# Changing a nanobody against an Aeromonas MerR family regulator

The target is a MerR family transcriptional regulator from Aeromonas.

Target sequence: MYIGEFARLAGSTPKAVRLYEQLGLLPEPRRRGKYRVYRAEDLEWVGFIREAQRLGCKLGELVPLLAGVTSLDHFPWQKVEQLIADKLAQIEAEVARLQRQHQGLSQCATLLAQHPCRYGAPARQSPDAQDHPAAADRGQKVA

Starting nanobody, numbered sequentially along the chain: QVQLQESGGGLVQPGGSLRLSCAASGTNIDQYRVGWYRQAPGKERELVASIDSDGKIAYAESVEGRFTISRDNVKNTLYLQMNSLKPEDTAMYYCRDFFLGSWGQGTQVTVSS

A model of the two together, with the target as the first chain:
């Protein structure tokens, strides 16, 4: 198939496919006259690259790892396993950070729902509101 | 262990319909882009249709308007509805993800009068 249909079926663009070839992430395509001809097996390599990027791998990480790999005999299994482990650790840290953020906002929402001046009473700082840094009151506040 | 199992092939007359199924285990069917491939005797394997994790679909020009790819995330299954079948659609059909998926045994579709 030619580059237009190939890129579309891979969920990519002709520009991205040419970039992957230039970077050595795809094998050199066969030619029919002046046109590049792609196989269905080449879709898997484009799919793999795109899925790795969707999972958080950057081209700058993939090129040193995979450029010039032509067979499974030379596939860098240990380095790929290390990259995956590093990405999982990054994701786990971000999940923990987001969970702390969610908990903090949930506590803030609970405190605001219980605040006596929520419905138009004159605002004053209560001892409970002063104990919580997010409320840290408003005056200047706060979003 | 990721496994994709094809089923639903058979013999059908021209103009007929078949529905192929691909049951996933060890992964969710919406985790990666997944597709249906086919290989006729003496031909190279070709992608027929694919669907990504967000539901974005692509079809080969040879089947567009006749075939419909879909998935059921509850049943963890990919489908290919094949309508208006032609003798040229005769092939072994495979489902496979686009991320280190391996080829299964496939399911045979035969369209003949």
């Amino acid at each position: 198939m030619y580059i237009g249909e190939f890129a579309r079926l891979a969920g990519s663009t002709p520009k991205a496919v040419r970039l992957y070839e230039q970077l050595g992430l795809l094998p050199e395509p066969r030619r029919r006259g002046k046109y590049r001809v792609y196989r269905a097996e080449d879709l898997e390599w484009v799919g793999f690259i795109r899925e790795a990027q969707r999972l958080g791998c950057k081209l700058g990480e993939l090129v040193p790892l995979l450029a010039g790999v032509t067979s499974l005999d030379h596939f860098p299994w240990q380095k790929v396993e290390q990259l995956i482990a590093d990405k999982l650790a990054q994701i786990e840290a971000e999940v923990a950070r987001l969970q702390r953020q969610h908990q903090g906002l949930s506590q803030c929402a609970t405190l605001l729902a219980q605040h006596p001046c929520r419905y138009g009473a004159p605002a004053r700082q209560s001892p409970d509101a002063q104990d919580h840094p997010a409320a840290a009151d408003r005056g200047q506040k706060v979003a | 262990q990721v496994q994709l199992q094809e089923s639903g092939g058979g013999l059908v007359q021209p103009g007929g319909s078949l529905r192929l199924s691909c049951a996933a285990s060890g992964t969710n069917i919406d985790q990666y882009r997944v597709g249906w491939y086919r290989q006729a005797p003496g031909k190279e394997r070709e992608l027929v249709a694919s669907i990504d994790s967000d539901g974005k679909i692509a079809y080969a020009e040879s089947v567009e308007g006749r075939f419909t790819i879909s998935r059921d995330n509850v049943k963890n299954t990919l489908y290919l509805q094949m309508n208006s079948l032609k003798p040229e659609d005769t092939a072994m059909y495979y489902c496979r993800d686009f991320f280190l998926g391996s080829w299964g045994q496939g399911t045979q579709v035969t369209v003949s009068s």

All structures here are computed models, and the binding outcomes drawn from them are predictions, not measurements.

## Trial 1: S53->Q and F99->H

S53->Q with F99->H — predicted call: worse. In the starting design, S53 in CDR2 only grazes target R54, while F99 in CDR3 rests against target F48, E51 and L55. The variant has no reliable pose. Polar histidine may suit that largely hydrophobic patch poorly, but either change could be responsible. Neither is kept.

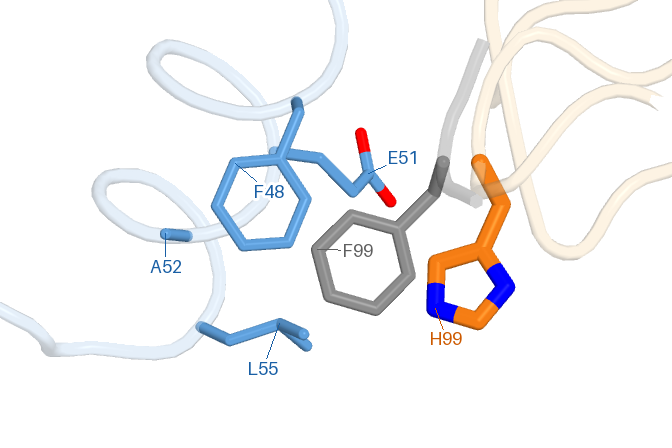
F99->H beside target F48, E51, A52 and L55, with the old side chain gray, the new one orange and target residues blue. These views use one predicted model apiece and draw its polar contacts as dashes; some don't hold up in repeat predictions, and the text doesn't count them.

## Trial 2: V34->T and F98->L

Changes: V34->T and F98->L. Predicted effect on the binder's hold: tighter. Position 34 in CDR1 has no lasting target contact either way. In CDR3, L98 keeps phenylalanine's packing against target G47 and backbone hydrogen bond with target F48.

Elsewhere, binder R33, A58 and E61 gain packing against target G11, R8 and E5, respectively, while binder Y37 leaves target A40. This suggests a small shift in seating, though neither change can be credited alone. Both enter the working design.

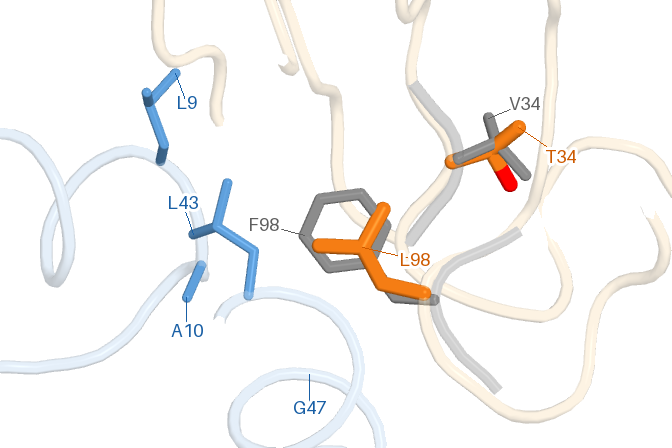
F98->L and V34->T, with target L9, A10, L43 and G47.

## Trial 3: Y59->R and L98->I

When Y59->R and L98->I are applied, binding should weaken sharply. Y59 in CDR2 had a backbone hydrogen bond to target R8, and L98 lay against target G47; now no dependable pose emerges. Arginine may repel R8, or isoleucine's branch near the backbone may fit badly. Both are dropped.

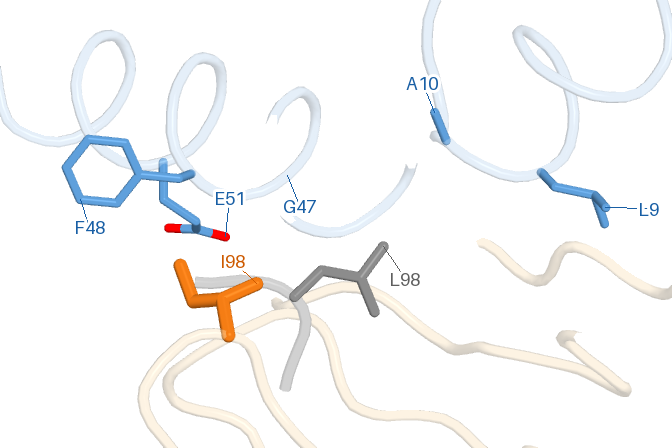
L98->I near target L9, A10, G47, F48 and E51.

## Trial 4: F99->M and L100->F

The predicted outcome of F99->M with L100->F is a large gain in binding. In CDR3, M99 retains contact with target F48 and E51 but gives up A52 and L55. Where L100 touched target F48 and W77, F100 lies against E44, W45, F48 and L72.

Binder R33 gains target A10 but loses a backbone hydrogen bond to E51, and binder L98 loses its bond with target F48. An aromatic ring among aromatic and aliphatic neighbours plausibly outweighs these losses, although methionine may contribute too. Both changes are carried forward.

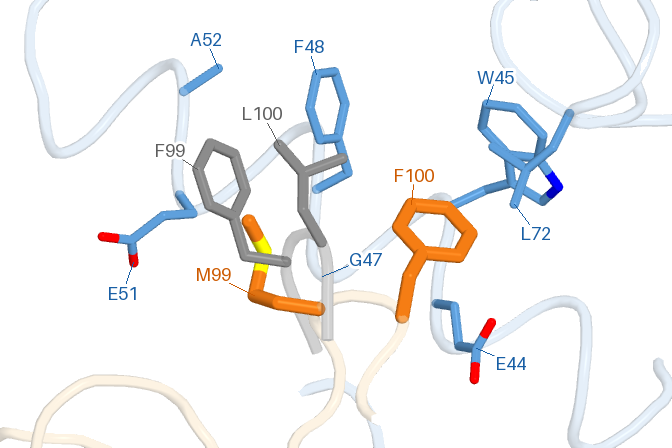
F99->M and L100->F, with target E44, W45, G47, F48, E51, A52 and L72.

## Trial 5: F100->K

Judged against the working design, F100->K confers greatly diminished predicted binding. The ring's contacts with target E44, W45, F48 and L72 give way to no credible pose. Lysine could in principle pair with E44, but this site appears to need hydrophobic bulk. F100 stays.

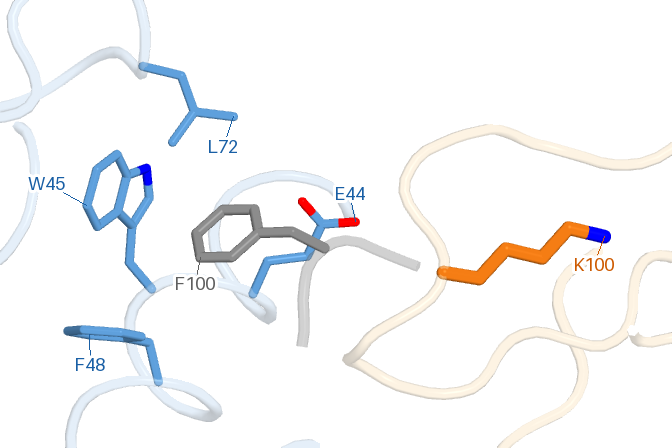
F100->K laid onto the earlier design's pose, with target E44, W45, F48 and L72.

## Trial 6: A58->T and F100->L

A58->T with F100->L — predicted call: far worse. A58 in CDR2 sat against target R8 and L9, and the variant cannot be placed reliably. Threonine may crowd that spot, while leucine may fill less of the patch around target W45. Earlier designs did dock with L100, so leucine alone need not explain this. Neither change is kept.

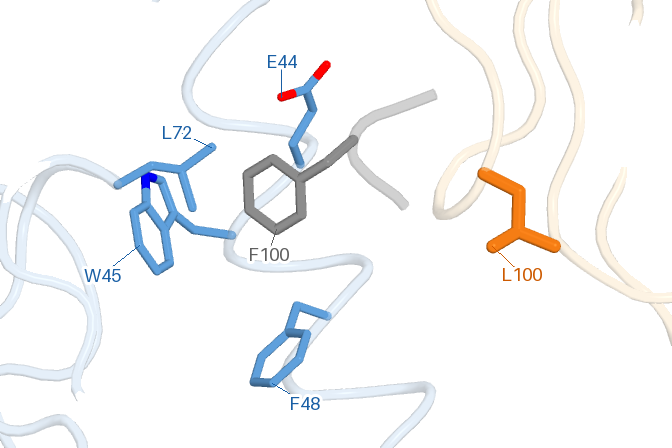
F100->L laid onto the earlier design's pose, with target E44, W45, F48 and L72.

## Trial 7: A58->Y and F100->L

Changes: A58->Y and F100->L. Predicted effect on the binder's hold: much looser. Again there is no trustworthy pose. Tyrosine may be too large for alanine's place against target R8 and L9, but both substitutions at 58 come with F100->L, so crowding remains unproven. The working design stands.

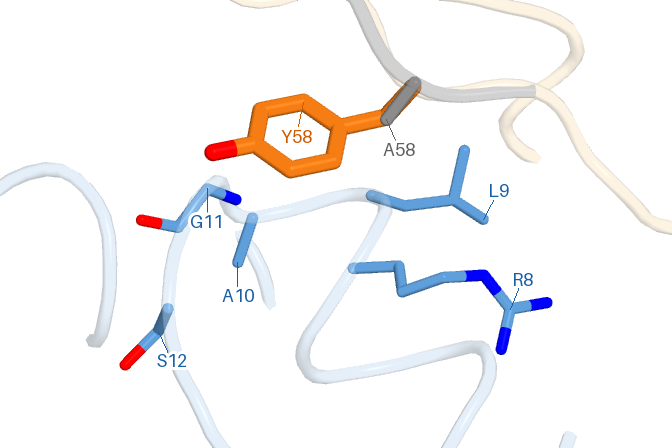
A58->Y laid onto the earlier design's pose, with target R8, L9, A10, G11 and S12.

## Trial 8: R96->L

When R96->L is applied, binding should weaken greatly. R96 in CDR3 forms a salt bridge with target E44, which leucine cannot make, and the variant finds no convincing pose. The charge pair probably anchors the loop. The change is discarded.

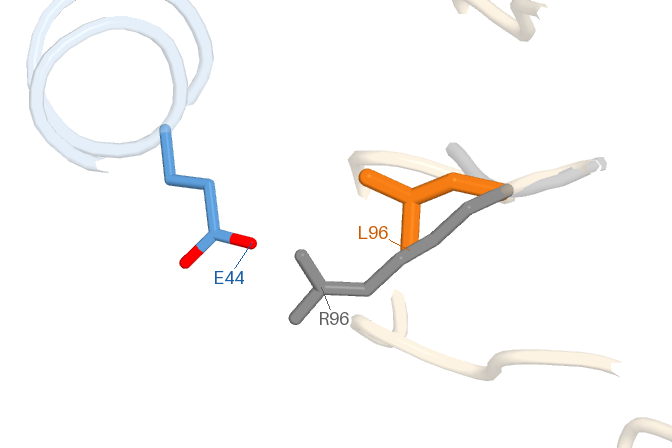
R96->L laid onto the earlier design's pose, with target E44.

## Trial 9: Y59->N

The predicted outcome of Y59->N is no real change in binding. At this stage Y59 only brushes target R8 and L9. N59 makes a backbone hydrogen bond to R8, and framework Y37 gains a hydrogen bond to target E44. The tyrosine ring seems dispensable, but with no clear gain, Y59 stays.

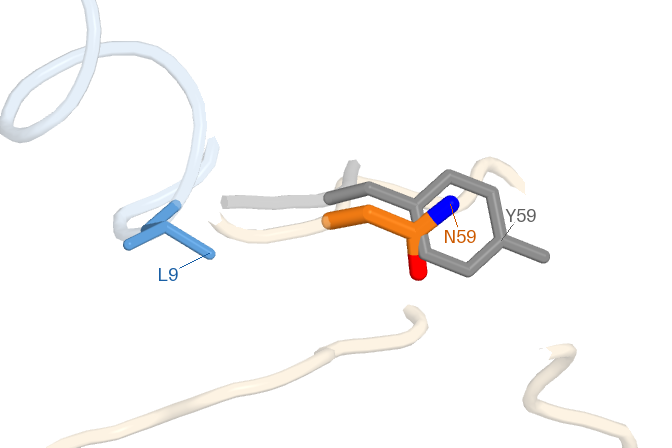
Y59->N beside target L9.

## Trial 10: Y59->K

Judged against the working design, Y59->K confers much poorer predicted binding. The same hydrogen bonds appear as with asparagine, but binder R33 loses target A10 and binder A58 loses target R8. Positive charge near R8 may unsettle this region, which would also fit the result with arginine in trial 3. Lysine is not adopted.

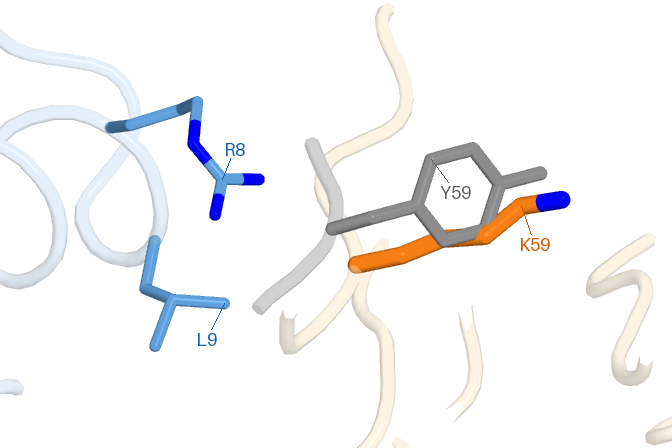
Y59->K beside target R8 and L9.

## Trial 11: R96->K

R96->K — predicted call: better. Lysine preserves the salt bridge with target E44 that leucine could not form. The only new feature is binder D97 approaching E44, a meeting of like charges, so the contacts do not explain the gain. K96 joins the working design.

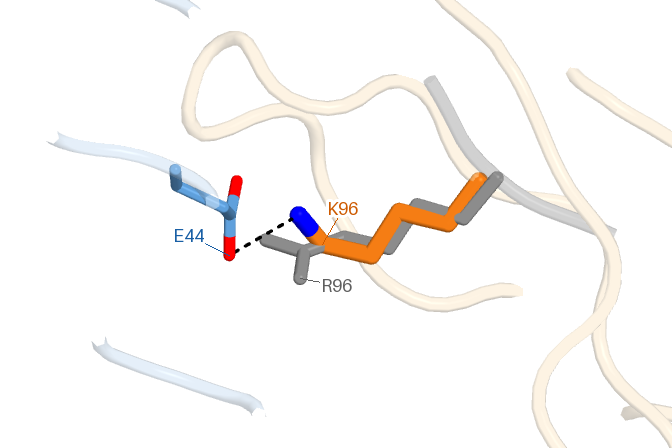
R96->K beside target E44.

## Trial 12: S50->E and F100->G

Changes: S50->E and F100->G. Predicted effect on the binder's hold: much looser. S50 in CDR2 hydrogen-bonds to the backbone of target L9, and F100 now adds a backbone hydrogen bond with target E44 to its packing. The variant has no reliable pose. Glycine removes the ring and glutamate puts a longer, charged group in serine's place, so either could be costly. Both are dropped.

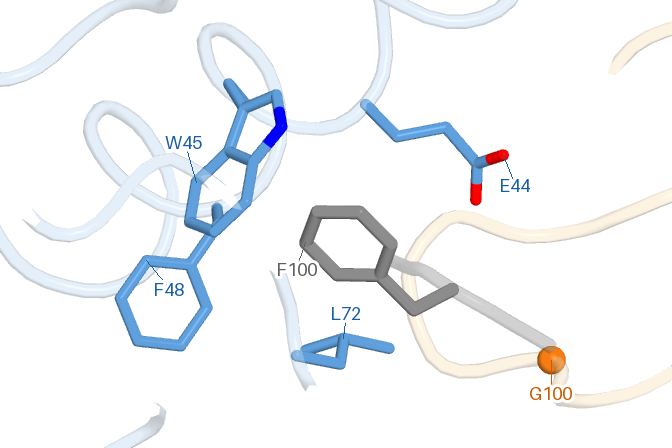
F100->G laid onto the earlier design's pose, with target E44, W45, F48 and L72.

## Trial 13: L98->R

When L98->R is applied, binding should fall steeply. L98 makes only light contact with target L9, A10, L43, E44, G47 and F48, yet arginine yields no dependable pose. These mostly nonpolar surroundings probably cannot accommodate a long, charged side chain. L98 stays.

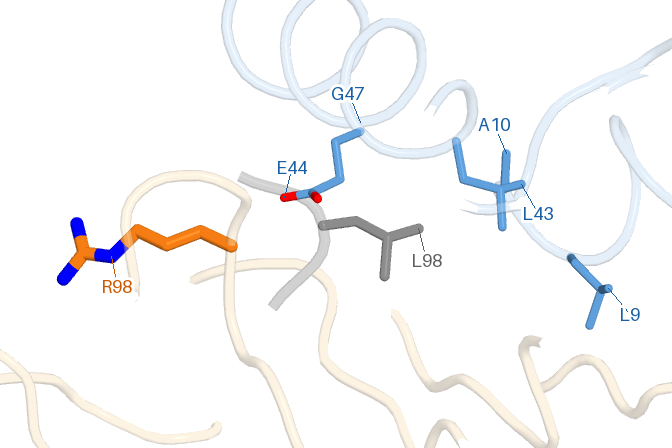
L98->R laid onto the earlier design's pose, with target L9, A10, L43, E44 and G47.

## Trial 14: D54->Q

The predicted outcome of D54->Q is essentially unchanged binding. Neither side chain at this CDR2 position contacts the target steadily, which probably explains why removing the charge matters little. D54 is retained.

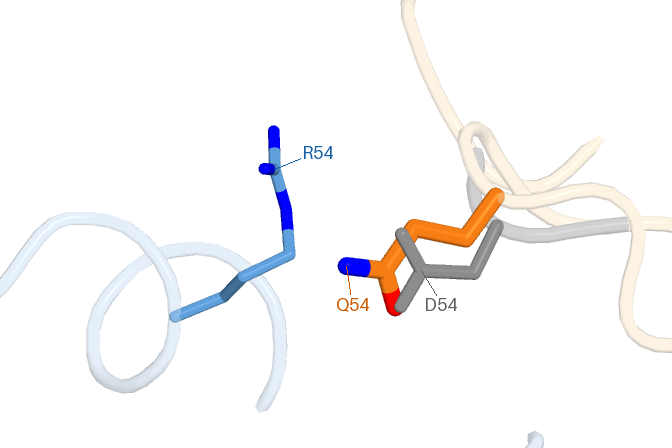
Binder D54->Q, with target R54.

## Trial 15: S50->F

Judged against the working design, S50->F confers greatly diminished predicted binding. Phenylalanine lacks the hydroxyl to bond with the backbone of target L9, and no credible pose is found. Its bulk may also hold the surfaces apart. S50 stays.

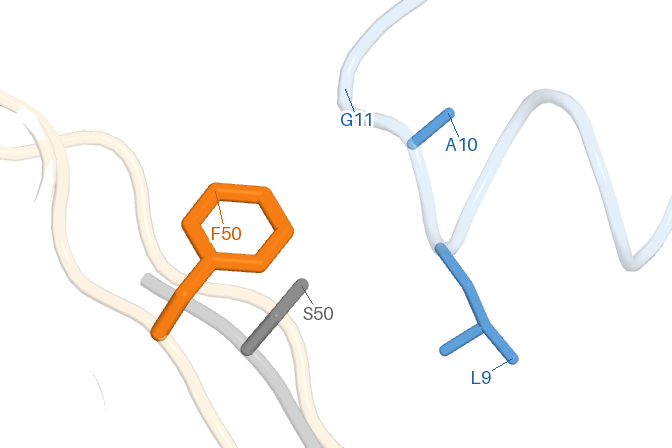
S50->F near target L9, A10 and G11.

## Trial 16: R33->V

R33->V — predicted call: far worse. R33 in CDR1 lies across target A10 and G11, whereas valine makes no lasting contact, probably because it is too short. New packing between binder L98 and target E44 does not appear to compensate. R33 is retained.

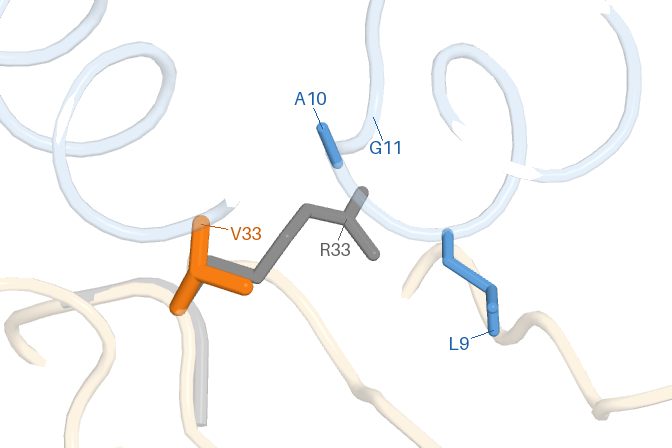
R33->V near target L9, A10 and G11.

## Trial 17: G101->E

Change: G101->E. Predicted effect on the binder's hold: much looser. G101 in CDR3 just skims target E44, and the variant cannot be placed reliably. Glutamate may repel E44, or the loop may need glycine's flexibility. The change is not kept.

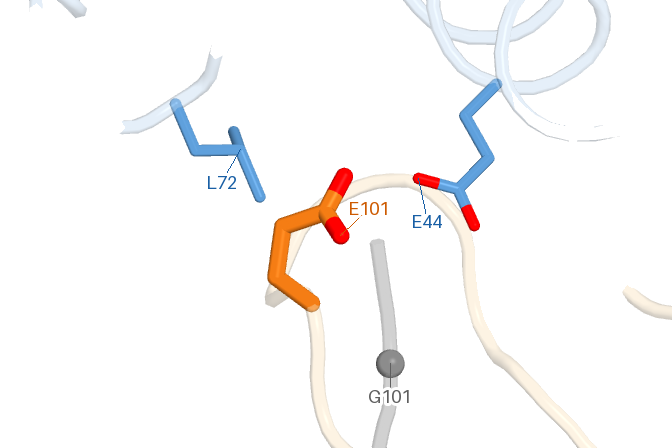
G101->E near target E44 and L72.

## The resulting design

The best design overall comes from trial 11 and carries V34->T, R96->K, F98->L, F99->M and L100->F. It is predicted to bind far better than the start, with moderate confidence in the modelled interface.

Final sequence: QVQLQESGGGLVQPGGSLRLSCAASGTNIDQYRTGWYRQAPGKERELVASIDSDGKIAYAESVEGRFTISRDNVKNTLYLQMNSLKPEDTAMYYCKDLMFGSWGQGTQVTVSS

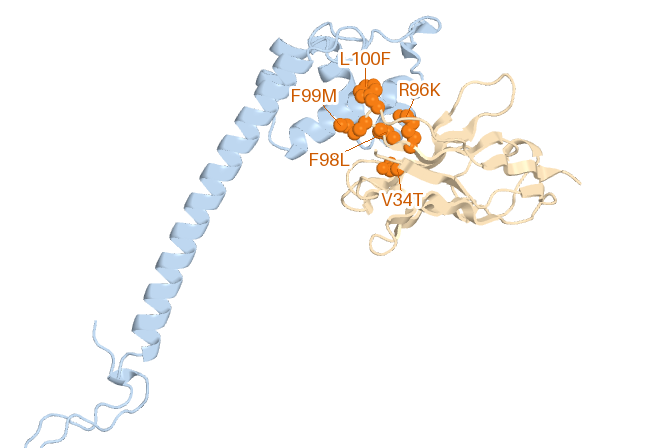
The final complex, with the target pale blue, the binder pale orange and side chains that differ from the start as orange spheres.

## What this target wants from a binder

At the target's helical surface around E44, W45 and F48, the predictions favor a positive charge beside hydrophobic bulk. Binder position 96 supplies the charge for E44, with lysine preferred to arginine. Phenylalanine at 100 covers W45, F48 and nearby L72. Methionine at 99 against target F48 and E51, and leucine at 98, suit this arrangement, though each arrived with another change.

Around target R8 to G11, the predictions favor a small hydrogen-bonding serine at binder position 50 and the long arginine at 33. Framework L47 covers target L9 and L43, and alanine is the cautious choice at 58. Binder position 59 accepts neutral tyrosine or asparagine, and 54 tolerates glutamine.

In the binder, the predictions argue against losing the positive charge at 96, adding one at 59, 98 or 100, putting a bulky ring at 50, shortening 33 to valine, or placing glutamate at 101 near target E44.